Swapping side chains on a nanobody against a Mycoplasma stress response protein

The target, an Asp23/Gls24 family envelope stress response protein from an unclassified Mycoplasma: MSWINVSYHSDQVYVVQESAILDSIKLCFANNKQIKLVNRPRISIDSKRNNCYIFLDVKVKLNSNKKVNVIIKELTKSIETSVKKLINITPKNIQISLLSLY

The starting nanobody, numbered sequentially like the target: QVQLQESGGGLVQPGGSLRLSCAASGDISNALLVGWYRQAPGHQRELVAVKLRNGSTYYTESVKGRFTISRDNARKMVYLQMNSLKPEDTAVYYCNAIGGFGTYSYDDDDDYWGQGTQVTVSS

Co-folded model of the target and the binder:
Amino acid sequence: MSWINVSYHSDQVYVVQESAILDSIKLCFANNKQIKLVNRPRISIDSKRNNCYIFLDVKVKLNSNKKVNVIIKELTKSIETSVKKLINITPKNIQISLLSLY
Amino acid sequence: QVQLQESGGGLVQPGGSLRLSCAASGDISNALLVGWYRQAPGHQRELVAVKLRNGSTYYTESVKGRFTISRDNARKMVYLQMNSLKPEDTAVYYCNAIGGFGTYSYDDDDDYWGQGTQVTVSS
Repeated sequence: MSWINVSYHSDQVYVVQESAILDSIKLCFANNKQIKLVNRPRISIDSKRNNCYIFLDVKVKLNSNKKVNVIIKELTKSIETSVKKLINITPKNIQISLLSLY
Repeated sequence: QVQLQESGGGLVQPGGSLRLSCAASGDISNALLVGWYRQAPGHQRELVAVKLRNGSTYYTESVKGRFTISRDNARKMVYLQMNSLKPEDTAVYYCNAIGGFGTYSYDDDDDYWGQGTQVTVSS
């Protein structure tokens, strides 16, 4: 498993383990009744170890109250917020693959 | 940026068939889904059929077995074959595409709609 270095003040760095980022992502799904993970999230950490790419396979509940794109955008914003709190930078990309409706 | 234009609507007797076409002005092969919605007078717009990028299809219960959604990415077309039409299928039918990879793009408009085509089923 990999890690990200997070700058804190000009002379300090602390480490965020990939597992902490994964747990934060999984929590976003646990709080949502309209979208679920299909496969384990994948994270690709950049060569400078200060940011990441996130890849998610999802299924979305088919329902007349909310459109699929709204559900996905709201989840993506939640993940962006949660990961930014951990690594102090917006993830470079959150890529969604929609595999089914249920 | 993508524009959708429906065609193929019209007047048909109960039990008849129609094929709706939706022409896209741009590449929709990366859309998360393409679909057809309909709106009858005095009703909210409702989902009819959806086809995901991976080919999976979903239909509202009232049209299962009668309607078939398909797409032709090379021709940038989405189709809805409607068989065994009933008066309750009377509505304006709208083509829809929801595009792209999920990114943090703040100014992307990835929800595209056509202007609609009227389908009327009456004896």

All structures here are computed, and the binding outcomes are drawn from those models rather than measured.

What happens with glutamate in place of Tyr104 and arginine in place of Asp111, both in the nanobody's CDR3 loop?

Prediction: The pair is expected to hurt badly. Tyr104 rests against the target's Thr90 and Pro91, while Asp111 forms a salt bridge with its Lys67. The variant cannot be placed reliably. Setting arginine beside a lysine may contribute, but the swaps cannot be judged separately.

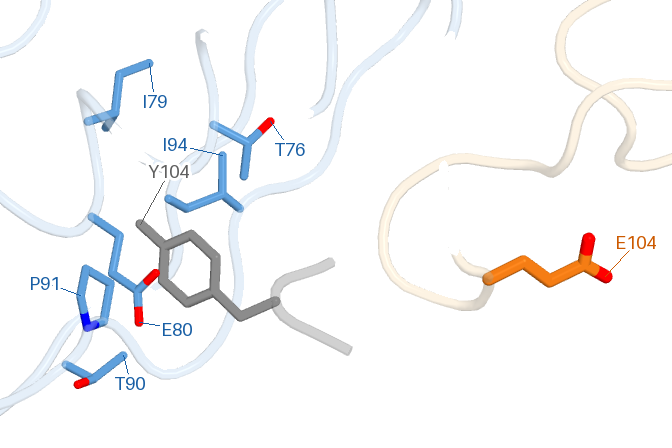
Glutamate in place of Tyr104, laid onto the earlier pose near the target's Glu80, Thr90 and Pro91, with the old side chain gray, the new one orange and target residues blue. In every panel, a dashed line is a polar contact in that particular model; the discussion ignores those that don't recur across predictions.

What about valine in place of Leu52 in CDR2, with lysine in place of Tyr106 in CDR3?

Prediction: Predicted binding is much weaker. Leu52 lies against the target's Leu98, Ser100 and Leu101, and Tyr106 hydrogen bonds to its Glu80. No dependable pose emerges. Lysine ought to suit a glutamate, so valine's shorter reach is a plausible but unproven cause.

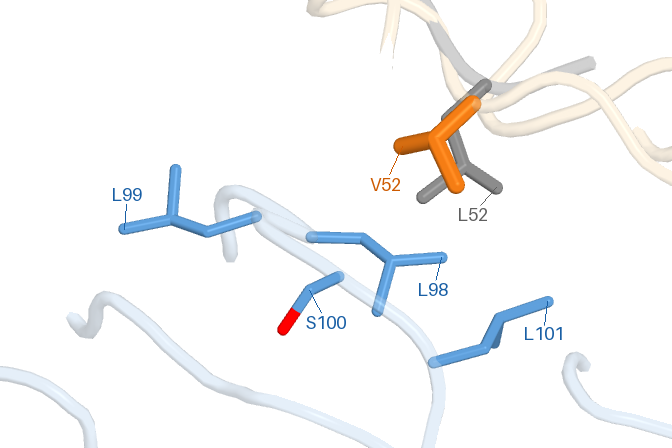
Valine in place of Leu52, near the target's Leu98 to Leu101.

How does valine in place of Tyr58 fare in CDR2?

Prediction: This swap is predicted to be harmful. The tyrosine touches the target's Ser100 and Leu101 and hydrogen bonds to the latter's backbone. Valine's side chain cannot make that bond, though with the variant's pose uncertain, the cause stays open.

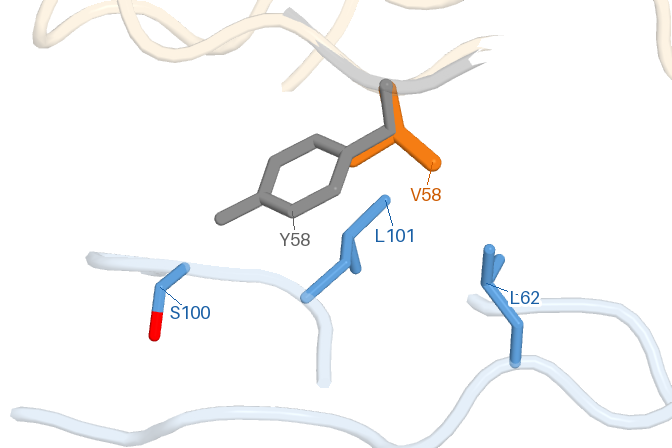
Valine in place of Tyr58, near the target's Leu62, Ser100 and Leu101.

And isoleucine in place of Asn54, also in CDR2, with leucine in place of Tyr58?

Prediction: Predicted binding is sharply reduced. Asn54 hydrogen bonds to the backbone of the target's Leu99, so this trial removes both polar side chains holding that stretch of backbone. That may be why the model finds no convincing fit.

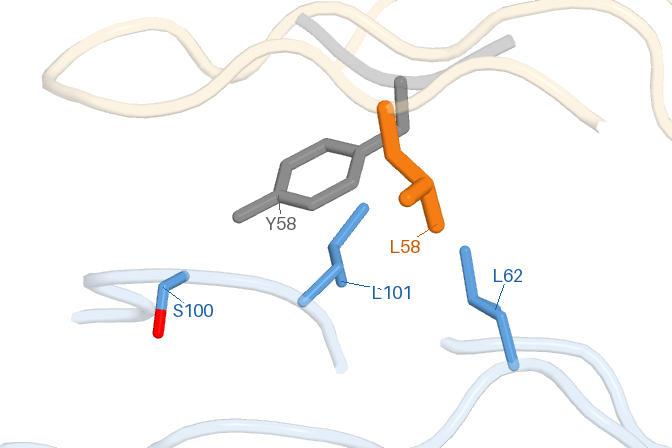
Leucine in place of Tyr58, near the target's Leu62, Ser100 and Leu101.

Does leucine in place of Gly102 in CDR3 matter?

Prediction: It is predicted to be harmless, with no gain. Glycine skims the target's strand from Asn93 to Ile96, and leucine only brushes Gln95, so the added bulk apparently finds nothing to fill. The starting design remains the current lead.

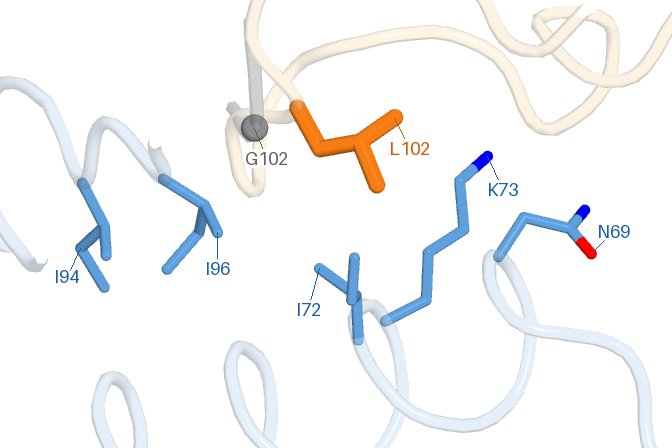
Leucine in place of Gly102, near the target's Ile72, Ile94 and Ile96.

What follows from arginine in place of Tyr104 and glycine in place of Asp111?

Prediction: Predicted binding is essentially unchanged. Arginine only grazes the target's Pro91 to Asn93, glycine gives up the salt bridge to its Lys67, and the nanobody's Asp110 loses another to the target's Lys73. The contacts do not explain why this costs so little. Neither swap is kept.

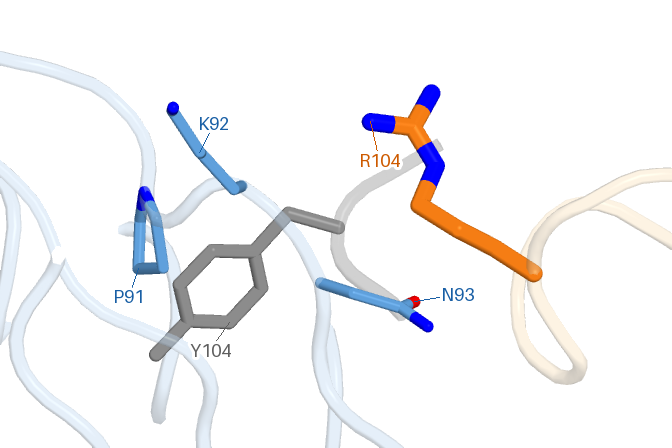
Arginine in place of Tyr104, near the target's Pro91, Lys92 and Asn93, with the old binder laid onto the new pose.

What does arginine in place of Tyr106 do alone?

Prediction: It is expected to help. The hydrogen bond to Glu80, on a target helix, becomes a salt bridge. Pairing opposite charges probably outweighs the contact that the nanobody's Tyr58 loses with the target's Ser100. This variant becomes the current lead.

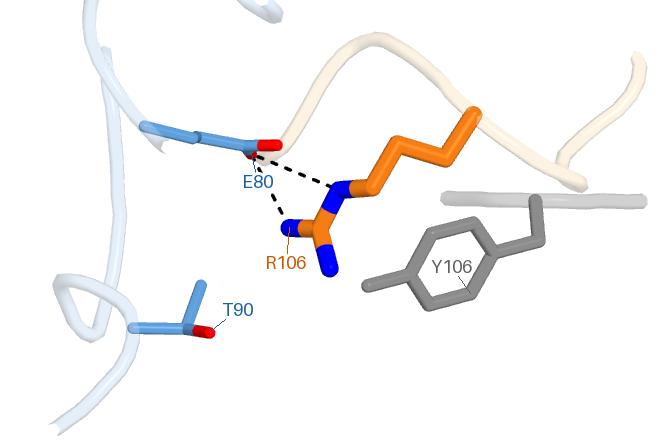
Arginine in place of Tyr106, near the target's Glu80 and Thr90.

How about serine in place of Leu32 in CDR1, with serine in place of Tyr58?

Prediction: Predicted binding is stronger. Ser32 gives up leucine's contact with the target's Leu98, while Ser58 still touches the target's Leu101 and adds a hydrogen bond to its backbone. Elsewhere, the nanobody's Phe101 gains the target's Asn69 and Ile72, and its Leu52 trades the target's Leu101 for Leu99, while some other contacts fade. The gain may come from this resettling, and neither swap can claim it alone. Both join the current lead.

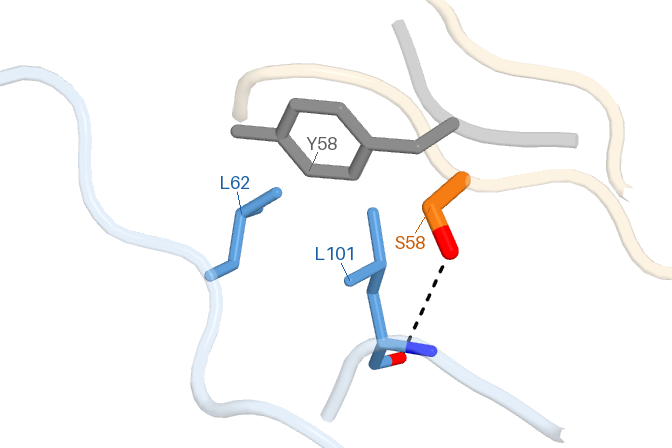
Serine in place of Tyr58, near the target's Leu62 and Leu101.

What comes of proline in place of Phe101 and valine in place of Tyr104, both in CDR3?

Prediction: Together they are predicted to be very harmful, and the pose becomes unreliable. Tyr104 now touches the target's Asn93. Phe101 nestles among the target's Val68, Asn69, Ile72, Ile96 and Leu98, and forms a backbone hydrogen bond with that Ile96. Proline lacks both the aromatic ring and a backbone NH, making it the likelier culprit.

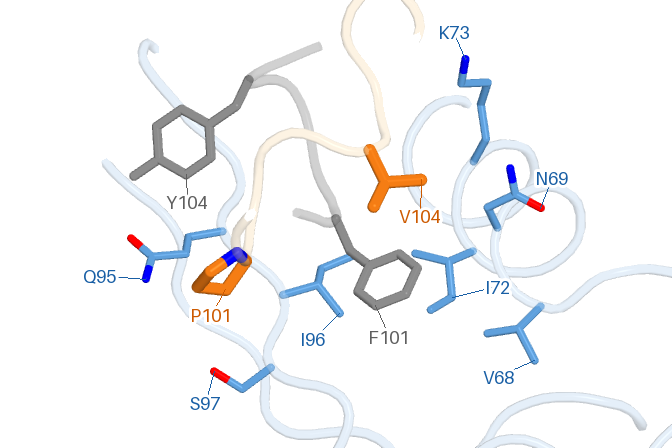
Proline in place of Phe101 and valine in place of Tyr104, laid onto the earlier pose near the target's Val68, Ile72 and Ile96.

What about tyrosine in place of Leu52, with leucine in place of Asn96 in CDR3?

Prediction: Predicted binding is far weaker, with no trustworthy pose. Tyrosine may be too bulky where Leu52 meets the target's Leu98 to Ser100, and leucine cannot reproduce Asn96's hydrogen bond to the target's Lys67. Either could be responsible.

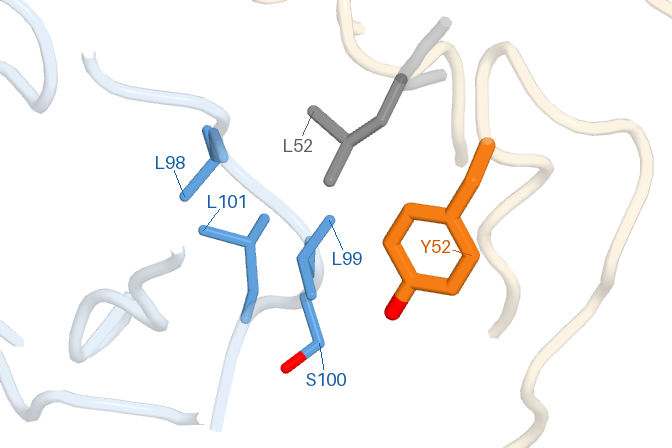
Tyrosine in place of Leu52, near the target's Leu98 to Leu101.

Does threonine in place of Val50 in CDR2 change anything?

Prediction: Predicted binding is about the same. Threonine has a similar shape and still meets the target's Leu101. The nanobody's Tyr104 gains a backbone hydrogen bond with the target's Asn93, while its Leu47 leaves the target's Leu62. The swap is not kept.

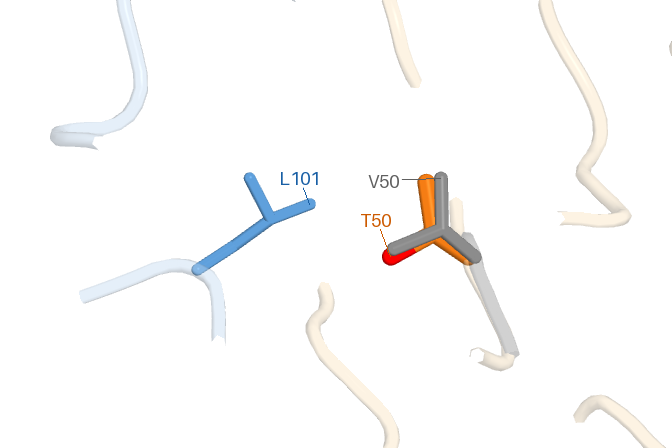
Threonine in place of Val50, beside the target's Leu101.

What is the effect of asparagine in place of Asp111?

Prediction: The swap is predicted to be harmless. Asparagine still touches the target's Asn69, but the hydrogen bond to it and the salt bridge to Lys67 disappear. That lysine also loses its bond to the nanobody's Asn96 and sits near its positively charged Arg45. Renewed contact between the nanobody's Leu33 and the target's Val68 may compensate. The current lead stays.

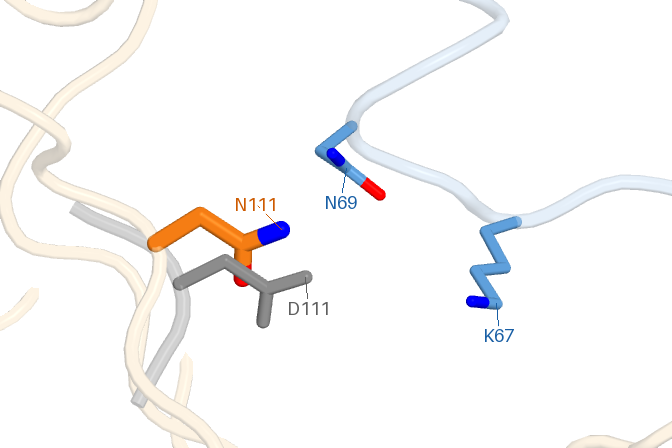
Asparagine in place of Asp111, near the target's Lys67 and Asn69.

And tyrosine in place of Asn54, together with asparagine in place of Asp111?

Prediction: This pair is expected to hurt greatly. Tyr54 hardly reaches the target's Leu99, and the hydrogen bond to that backbone is gone. Asn111 again loses the salt bridge, but it makes little difference alone, which points to the loss of Asn54.

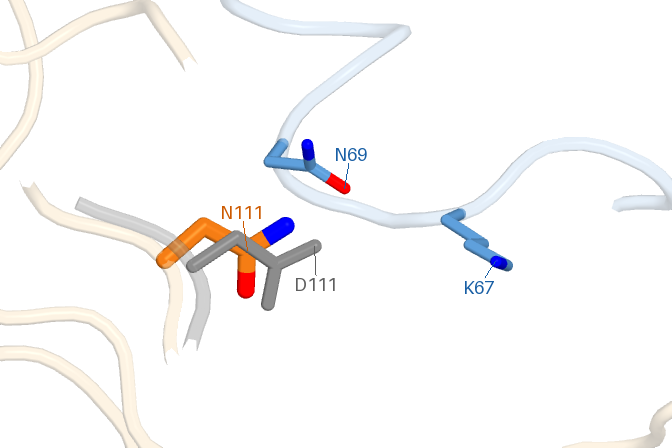
Asparagine in place of Asp111 in this pairing, near the target's Lys67 and Asn69.

How do glycine in place of Ser58 and arginine in place of Asn96 fare?

Prediction: Predicted binding is reduced. Glycine loses the hydrogen bond to the target's Leu101 and most of the contact. Arginine trades the bond to the target's Lys67 for bonds to Asn69 and the backbone of Asn65 and Lys66. Meanwhile, the nanobody's Tyr37 and Asp111 both let go of that Lys67, so the new bonds may not repay the disruption.

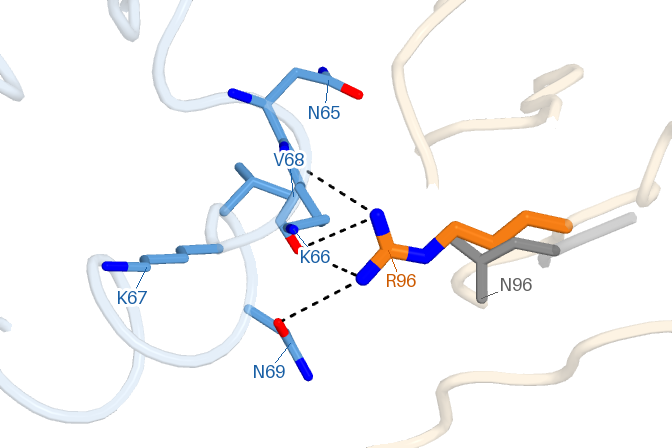
Arginine in place of Asn96, near the target's Asn65 to Asn69.

What about isoleucine in place of Ser58?

Prediction: Predicted binding is roughly unchanged. Isoleucine leans on the target's Leu101 without serine's hydrogen bond, suggesting that the bond is dispensable here. The nanobody's Val50 and Leu52 each lose some contact, and the swap is set aside.

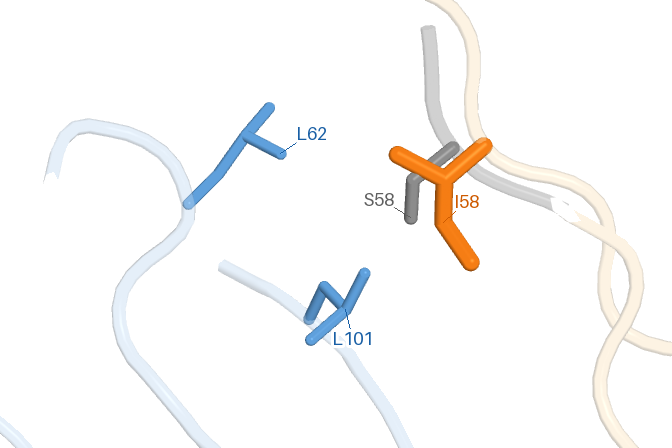
Isoleucine in place of Ser58, near the target's Leu62 and Leu101.

What happens with glutamate in place of Leu52 and asparagine in place of Ser56, both in CDR2?

Prediction: Predicted binding is drastically weaker, and no clear pose forms. Ser56 only skirts the target's Leu99 and Ser100, so it has little to lose. Putting a charge where Leu52 meets the target's leucines seems the likelier problem.

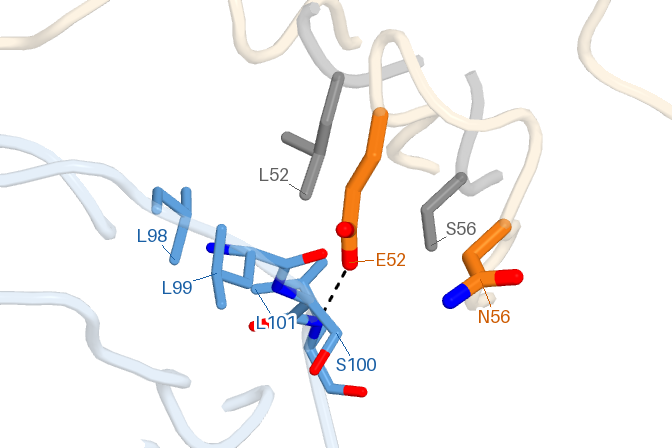
Glutamate in place of Leu52 and asparagine in place of Ser56, near the target's Leu98 to Leu101.

And asparagine in place of Ser56, with tyrosine in place of Ser58?

Prediction: Predicted binding is improved. Asn56 joins Asn54 in hydrogen bonding to the backbone of the target's Leu99, although Leu52 loses touch with that residue. Tyr58 gives up serine's hydrogen bond but spans the target's Leu62 and Leu101. Either swap may supply the gain, and both are kept.

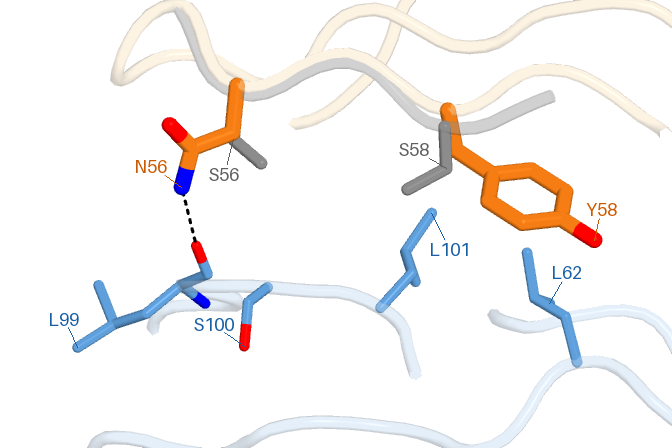
Asparagine in place of Ser56 and tyrosine in place of Ser58, near the target's Leu62 and Leu99 to Leu101.

That variant is the best overall, with far stronger predicted binding than the start and a moderately confident modelled interface. It carries Ser32, Asn56 and Arg106, with position 58 back to tyrosine.

The final sequence: QVQLQESGGGLVQPGGSLRLSCAASGDISNASLVGWYRQAPGHQRELVAVKLRNGNTYYTESVKGRFTISRDNARKMVYLQMNSLKPEDTAVYYCNAIGGFGTYSRDDDDDYWGQGTQVTVSS

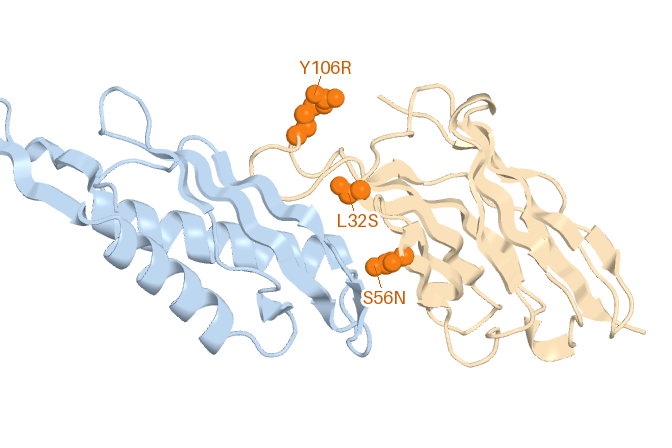
The final complex, with the target pale blue, the nanobody pale orange and side chains that differ from the start as orange spheres.

The predictions favor a CDR2 that meets the target's Leu98 to Leu101 with both nonpolar contact and hydrogen bonds. That means leucine at nanobody position 52, asparagines at 54 and 56 for the target's Leu99 backbone, and valine or threonine at 50. Tyrosine at 58 covers the target's Leu62 and Leu101, though serine and isoleucine can also serve.

In CDR3, the models favor Phe101 wedged between the target's helix and strand, with Thr103 pairing along the backbone of the target's Ile94. Arginine at 106 is predicted to help, apparently through the target's Glu80, though that bridge is not among the final model's main contacts. Asp108 meets the target's Lys73, while Tyr37, Asn96, Asp111 and Trp113 surround its Lys67, where the salt bridge itself appears optional.

The predictions argue against replacing the nanobody's Leu52, Asn54, Asn96 or Phe101, against valine at 58, and against arginine at 111 beside the target's Lys67. Most of these warnings come from paired swaps, so they are less certain for any single position.